Interviewer: The target is a Brassicaceae leucine-rich repeat-containing N-terminal plant-type domain-containing protein.

Target sequence: MSSPQLSKLDFSYNDFSGHIFQGLGRCLRLSVLRAGFNNLSGEIPSDIYNLSKLEQLFLPANQLTGKIDNNITRLKKLTSLELYFNHLEGEIPMDIGKLSSLQLHINNLTGLRALAF

Starting minibinder: GSARLDVYILDEDSGKEYELTIDEDDDDLSEEEVEERFEEKMPDFDDDADDDDDDDDDDDDDIWIRITRSSGASSAELFAAVLPALLDFLSR

A model of the two together, with the target as the first chain:
Amino acid sequence: MSSPQLSKLDFSYNDFSGHIFQGLGRCLRLSVLRAGFNNLSGEIPSDIYNLSKLEQLFLPANQLTGKIDNNITRLKKLTSLELYFNHLEGEIPMDIGKLSSLQLHINNLTGLRALAF
Amino acid sequence: GSARLDVYILDEDSGKEYELTIDEDDDDLSEEEVEERFEEKMPDFDDDADDDDDDDDDDDDDIWIRITRSSGASSAELFAAVLPALLDFLSR
Repeated sequence: MSSPQLSKLDFSYNDFSGHIFQGLGRCLRLSVLRAGFNNLSGEIPSDIYNLSKLEQLFLPANQLTGKIDNNITRLKKLTSLELYFNHLEGEIPMDIGKLSSLQLHINNLTGLRALAF
Repeated sequence: GSARLDVYILDEDSGKEYELTIDEDDDDLSEEEVEERFEEKMPDFDDDADDDDDDDDDDDDDIWIRITRSSGASSAELFAAVLPALLDFLSR
């Protein structure tokens, strides 16, 4: 089965709920994934980190939980990671600085204050 | 009220645009029914299948998809059915 012919997927600014669909890791051409401003829950699926062409991951303003996975560094083309207004916890992965072009927008109003720069 | 989704599909290379509406009022809303709707609304989408023998596989298939809820009813179940079917259609 070939990968879907999909480079950009946007379902942000809706009221969708449930977990992020785990099959998105099939979309090997995906460069932009935008699902922010919904009611999504659960953790970011681990197969998202297979999307080696991903440049933008936009997930703010949901109910996402868990940690920012160290495998985020596998997304070597990533230039924008926006995760603010969620329920994420833990520390920013130490190797995230290897993503030299990355602009990082993580909201740490309460849970991530200790990592402020 | 019933859930309703608007699906916008743009082939950025050709400029072809497709707009579909999918709602929960259908009696047989299965993955196959959803795929039939994509085939009905995008009959020329498969015309490029014979051109996929290019080894450089990257520039002909910049597909952009926007999915929005178009009614006030919760669309979580409809979205959960539509997204996998759409991805299967795009894998053809």

Designer: All structures and binding outcomes here are computer predictions, judged by a model's interface score rather than measured.

Interviewer: What does F79I+L90Q+S91T do to the binder?

Designer: In its third helix, F79 rests against target F11 and F16, L90 against P4 and L6, and S91 hydrogen-bonds to target S2 and R26. The variant is far inferior by the score, with no reliable docking. Losing an aromatic ring and making a hydrophobic contact polar may both hurt.

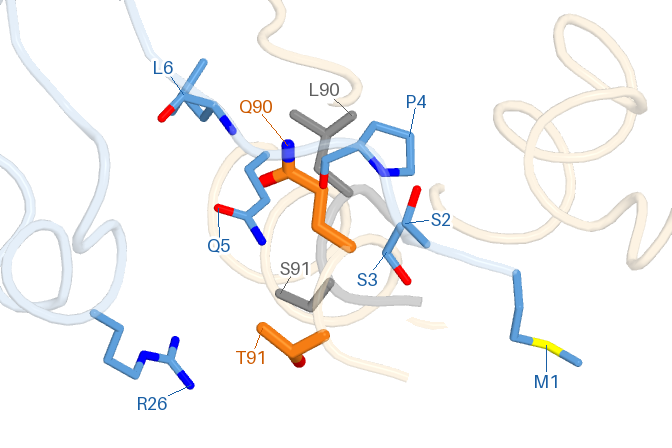
L90Q and S91T near target S2, P4, L6 and R26, with old side chains gray, new ones orange and target residues blue. The close-ups each come from a single predicted structure, whose polar contacts are dashed; the text follows the consensus of the predictions, so the two can differ.

Interviewer: And R66P+L83W?

Designer: R66, in the binder's third strand, forms a salt bridge with target D10, while helical L83 touches target F21. By the score this is far inferior, and its placement is uncertain. Proline could distort the strand, and tryptophan could crowd the interface.

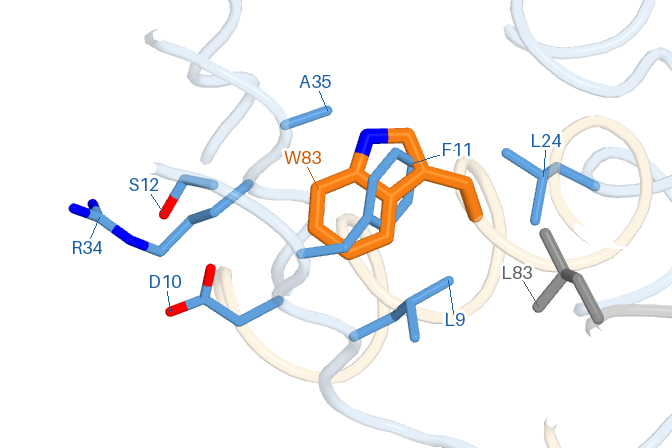
L83W overlaid on the earlier pose, near target L9, F11 and L24.

Interviewer: How about I65E+A76I+L90I?

Designer: Strand residue I65 lies against target L6 and L9. In the helix, A76 grazes target S17 and L90 meets target P4 and L6. The result is far inferior by the score, without a dependable pose. A charge between target leucines is my main suspect, though it isn't tested alone.

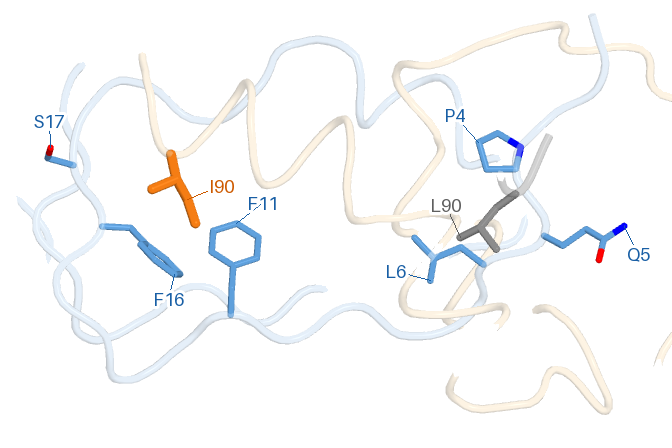
L90I overlaid on the earlier pose, near target P4, Q5 and L6.

Interviewer: What happens with F45Y+D61S+W64Y+F79Y?

Designer: F45, in the second helix, has no lasting contact. Loop residue D61 pairs with target R29, W64 touches target K8, and F79 meets target F11 and F16. The score is about level, so the starting design remains the template.

Y45 reaches target P4, S61 bonds to target Q5's backbone, Y64 keeps K8, and Y79 meets target F11, H19, I20 and F21. These aromatic exchanges seem tolerated.

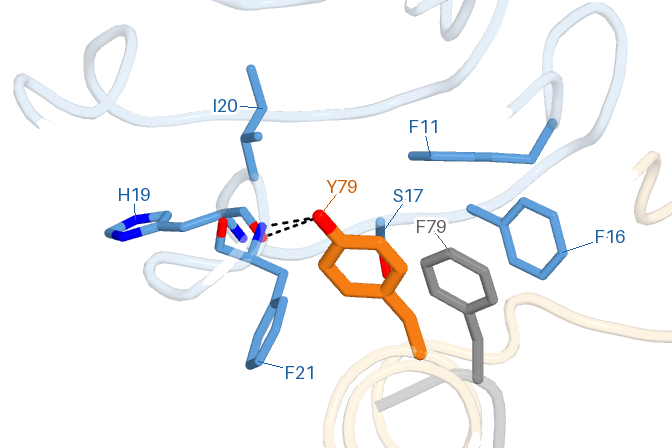
F79Y among target F11, F16, H19, I20 and F21.

Interviewer: And R69Y+L87A?

Designer: Strand residue R69 makes a salt bridge with target D15, and helical L87 sits against target F21 and C27. The score rates this far inferior. No convincing complex emerges, perhaps because a charge pair and hydrophobic bulk disappear together.

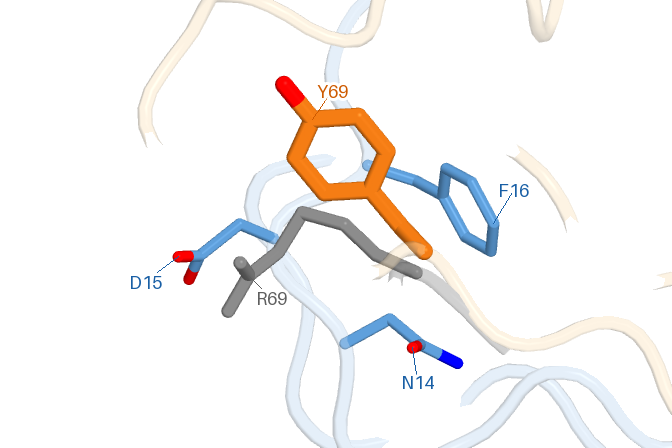
R69Y beside target N14, D15 and F16.

Interviewer: What about D61E+I63Y+I67P+L90V?

Designer: D61 pairs with target R29, I63 touches target Q5 and L6, and L90 meets P4 and L6. Strand residue I67 bonds through its backbone to target D10 and N14. This variant is far inferior by the score and has no trustworthy pose. Proline lacks an amide hydrogen, so it may break the strand pairing.

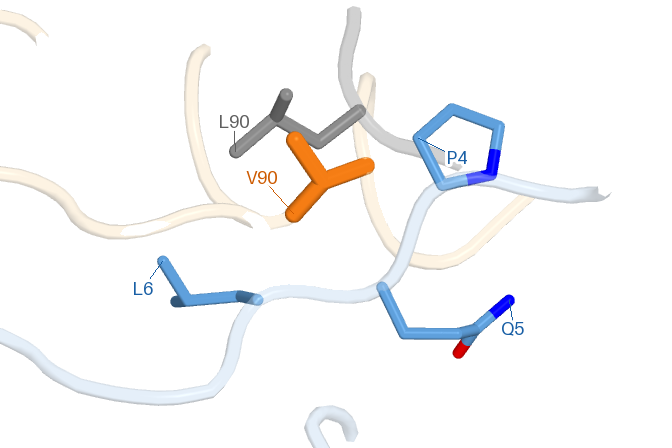
L90V beside target P4, Q5 and L6.

Interviewer: How does D62N+I65V fare?

Designer: Loop residue D62 brushes target S7. I65 contacts target L6 and L9, with backbone bonds to K8 and D10. The pair is superior by the score and becomes the template.

Those contacts persist, and binder R92 gains a backbone hydrogen bond to target Q5. Valine suits strands and asparagine removes charge from an acidic stretch, but the contacts don't clearly explain the gain.

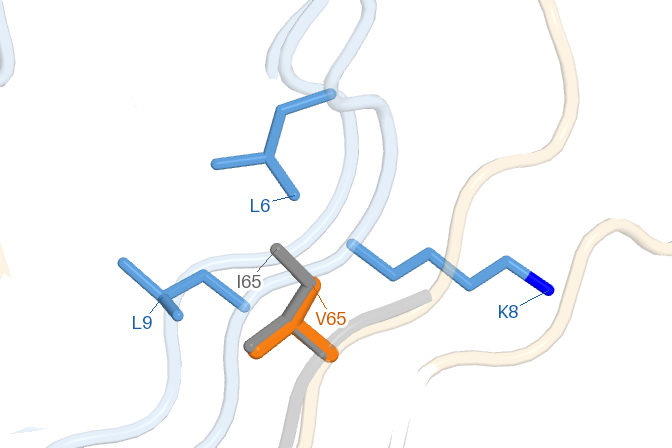
I65V beside target L6, K8 and L9.

Interviewer: On that template, what about D61T+I63Y+W64E+S75V?

Designer: D61 pairs with target R29, I63 touches target Q5, W64 touches target K8, and loop residue S75 skims target F16. Superior by the score, this set is carried forward.

T61's backbone and N62 now hydrogen-bond to target R29, Y63 and E64 keep Q5 and K8, and V75 settles against F16, although binder R66 loses its salt bridge. Better cover for target F16 and an acid near K8 may help, but neither is isolated.

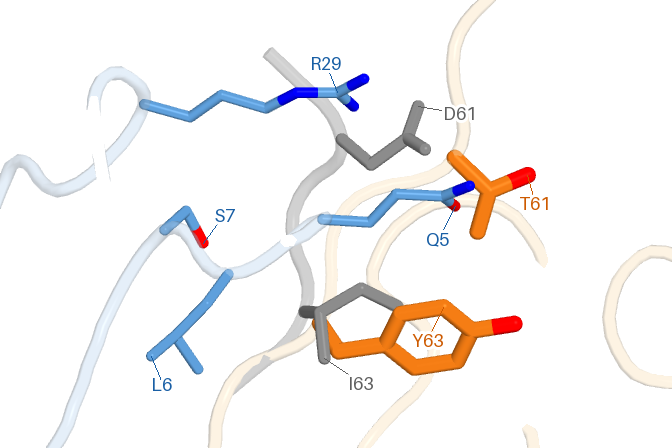
I63Y and D61T near target Q5, L6, S7 and R29.

Interviewer: And Y63V+P84E?

Designer: Y63 leans on target Q5 and pairs with the backbone at Q5 and S7, while helical P84 touches target F21. The variant is inferior by the score. V63 reaches target P4 and E84 keeps F21, but the binder shifts, and its L90 and S91 lose backbone bonds. That displacement may be the cost.

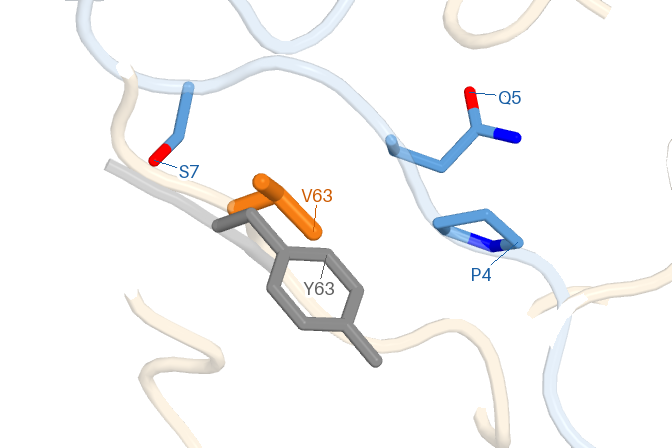
Y63V near target P4, Q5 and S7.

Interviewer: What does Y63F+D88M+S91N give?

Designer: Y63 rests on target Q5, helical D88 forms a salt bridge with target R26, and S91 bonds to target S2 and R26. It comes out far inferior by the score.

F63 meets target P4, M88 has no stable partner, N91 makes only glancing contacts, and binder L90 loses its hold. The helix end seems to loosen without its polar links.

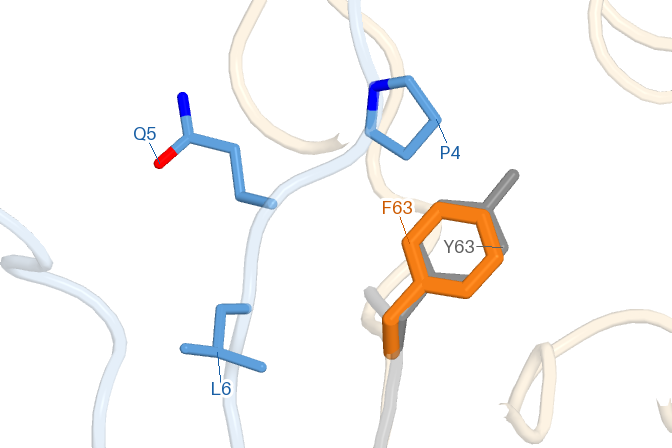
Y63F near target P4, Q5 and L6.

Interviewer: How about F45E+T68S+L87M+S91W?

Designer: F45 grazes target Q5, and strand residue T68 grazes target N14 and F16. L87 nestles among target P4, F21, L24 and C27, and S91 bonds to S2 and R26. By the score, the variant is far inferior.

E45 makes no lasting contact and S68 changes little. M87 trades target F21 and L24 for R26, while W91 lies along target S2 to P4. Poorer filling of the hydrophobic patch is a plausible cause.

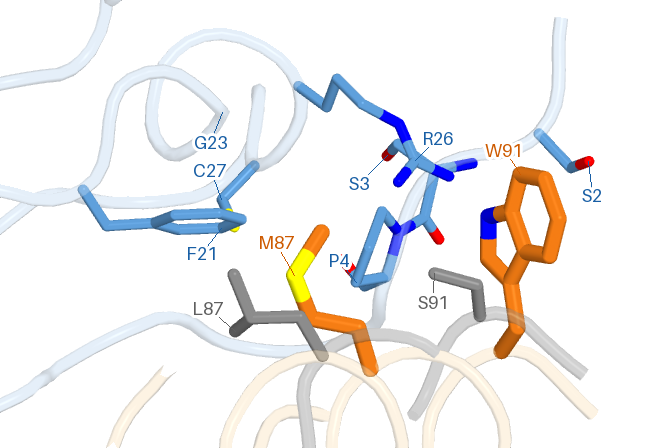
L87M and S91W near target S2, P4, F21, R26 and C27.

Interviewer: And D46L+Y63V?

Designer: D46, in the second helix, has no regular partner, and Y63 lies against target Q5. This is far inferior by the score. L46 stays unengaged, V63 moves onto target P4, and binder L83 loses target F21. Both Y63V variants do poorly, suggesting this template prefers tyrosine, though each carries another substitution.

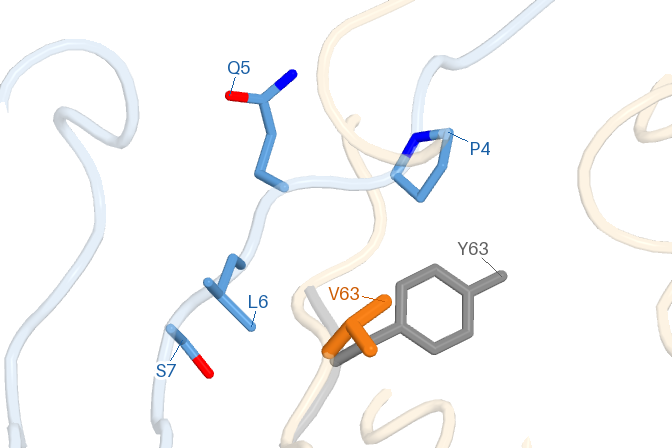
Y63V beside target P4, Q5, L6 and S7.

Interviewer: What about L5R+V75L?

Designer: Binder L5, in the first strand, and V75 both touch target F16. The score puts the variant far below the template, with no credible pose. Arginine brings charge to a hydrophobic cluster, and leucine may be too large there.

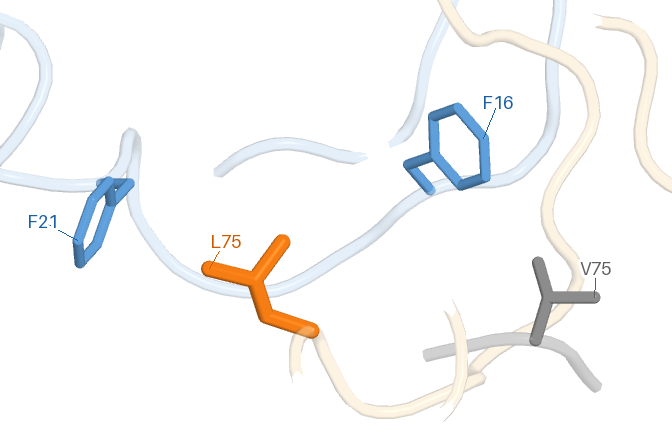
V75L overlaid on the earlier pose, near target F16 and F21.

Interviewer: And T61M+L90V?

Designer: T61's backbone bonds to target R29, while L90 meets target P4 and L6 and bonds to Q5. The pair proves far inferior by the score. M61 turns to target Q5, which V90 only brushes. Valine is probably too short here, and it suits helices less well than leucine.

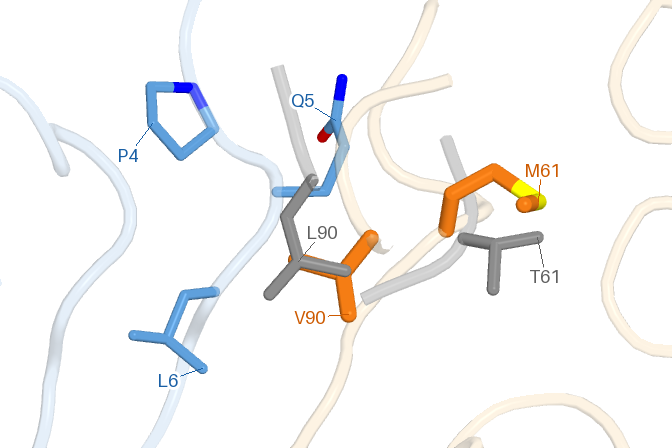
L90V and T61M near target P4, Q5 and L6.

Interviewer: What comes of R66L+F79K+L87A+S91I?

Designer: R66 touches target D10, F79 meets target F11 and F16, L87 fills the patch around target L24, and S91 bonds to target S2 and R26. Far inferior by the score, the variant cannot be placed reliably. Lysine among aromatic rings and a gap left by alanine are likely liabilities.

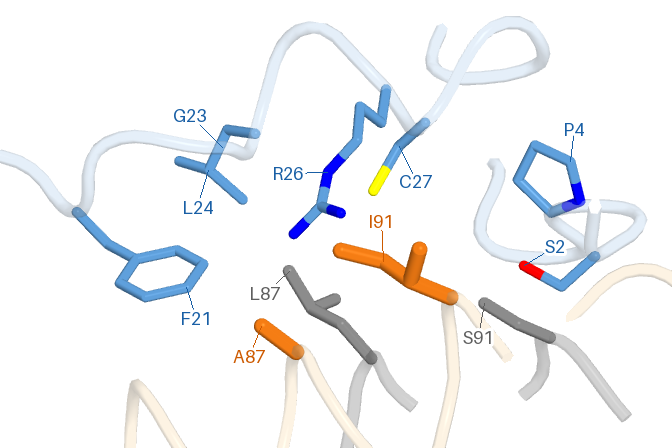
S91I and L87A near target S2, P4, F21, L24, R26 and C27.

Interviewer: How about T61N+R69K+L87I?

Designer: T61 bonds to target R29, R69 pairs with target D15, and L87 contacts target P4, F21, L24 and C27. This is superior by the score and becomes the template.

All those contacts survive. K69 adds packing against target D15 and F16, binder L83 reaches target L9, and S91 reaches target P4. Keeping the chemistry while adjusting shape may tighten the fit, but no single substitution can claim the gain.

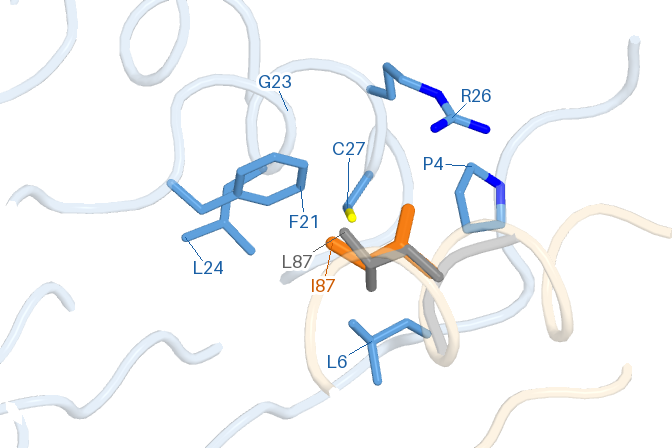
L87I among target P4, F21, L24 and C27.

Interviewer: And D59G+S71G?

Designer: Both sit in binder loops, where D59 skims target R29 and S71 has no consistent partner. The variant is inferior by the score. Neither glycine engages the target, K69 loses packing on target N14, and I87 loses target L24. Added flexibility might be responsible.

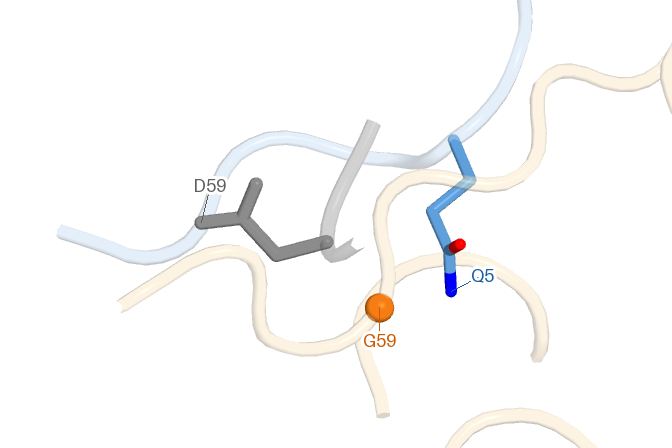
D59G shown with target Q5.

Interviewer: What does D53E+D60G do?

Designer: In the binder's acidic loop, D53 has no lasting contact and D60 grazes target R29. The score is essentially unchanged, so the template stays. E53 remains free and G60 only brushes target Q5 and R29, suggesting these side chains matter little.

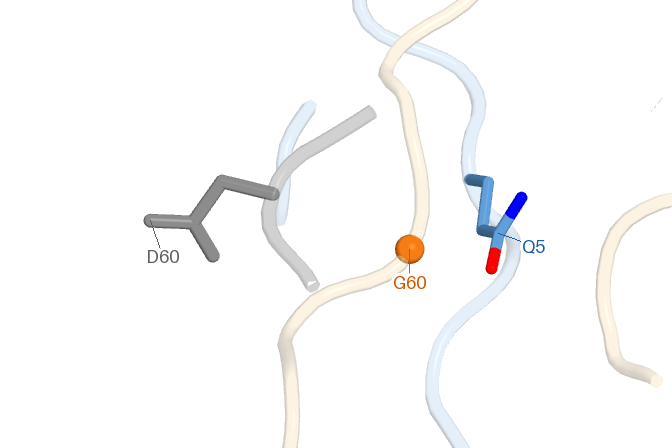
D60G near target Q5, with the old binder overlaid on the new pose.

Interviewer: And L5F+F45G+P84T?

Designer: Binder L5, F45 and P84 rest on target F16, Q5 and F21, respectively. By the score, this is far inferior. F5 keeps its partner, but G45 loses contact, T84 scarcely reaches F21, and binder V75 leaves target F16. Glycine may destabilize the second helix, and the larger F5 may displace V75.

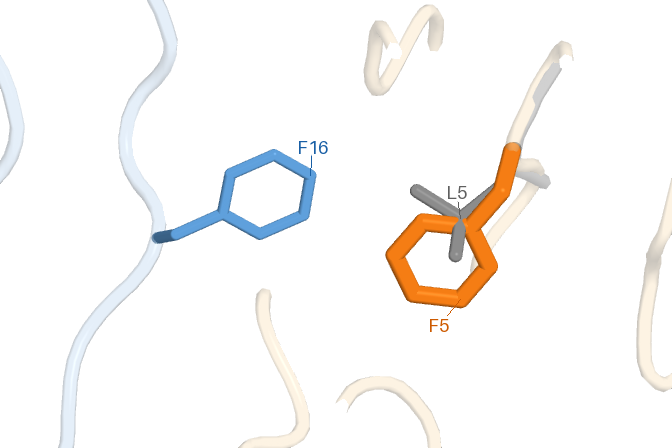
L5F beside target F16.

Interviewer: Which design is best overall?

Designer: The template carrying D61N+D62N+I63Y+W64E+I65V+R69K+S75V+L87I. It is far superior to the start by the score, and its interface is predicted with confidence.

Final sequence: GSARLDVYILDEDSGKEYELTIDEDDDDLSEEEVEERFEEKMPDFDDDADDDDDDDDDDDNNYEVRITKSSGASVAELFAAVLPALIDFLSR

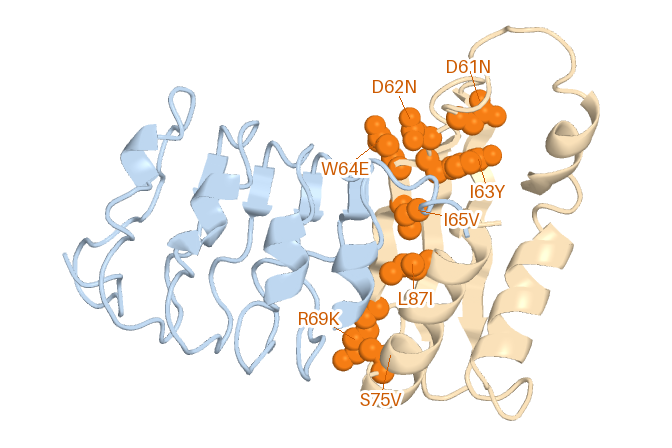
The whole final complex, with the target pale blue, the binder pale orange and side chains that differ from the start as orange spheres.

Interviewer: What does this target want from a binder?

Designer: The predictions favor a strand, binder positions 63 to 69, whose backbone bonds to target Q5, S7, K8, D10 and N14. It does best with tyrosine at 63, a small branched hydrophobic residue at 65, and a positive charge at 69 facing target D15. Glutamate at 64 can pair with target K8, and neutral polar residues at 61 and 62 suit target R29.

They also favor hydrophobic cover: binder L5, I67, V75 and an aromatic residue at 79 around target F16, L83 and P84 against target F21, isoleucine or leucine at 87, and L90 against target L6. Binder D88 and S91 appear to secure the helix end through polar contacts.

Since the substitutions all come in groups, individual preferences remain inferences. Still, the predictions argue against proline in the pairing strand, charge at 5, 65 or 79, and shorter side chains at 87 or 90.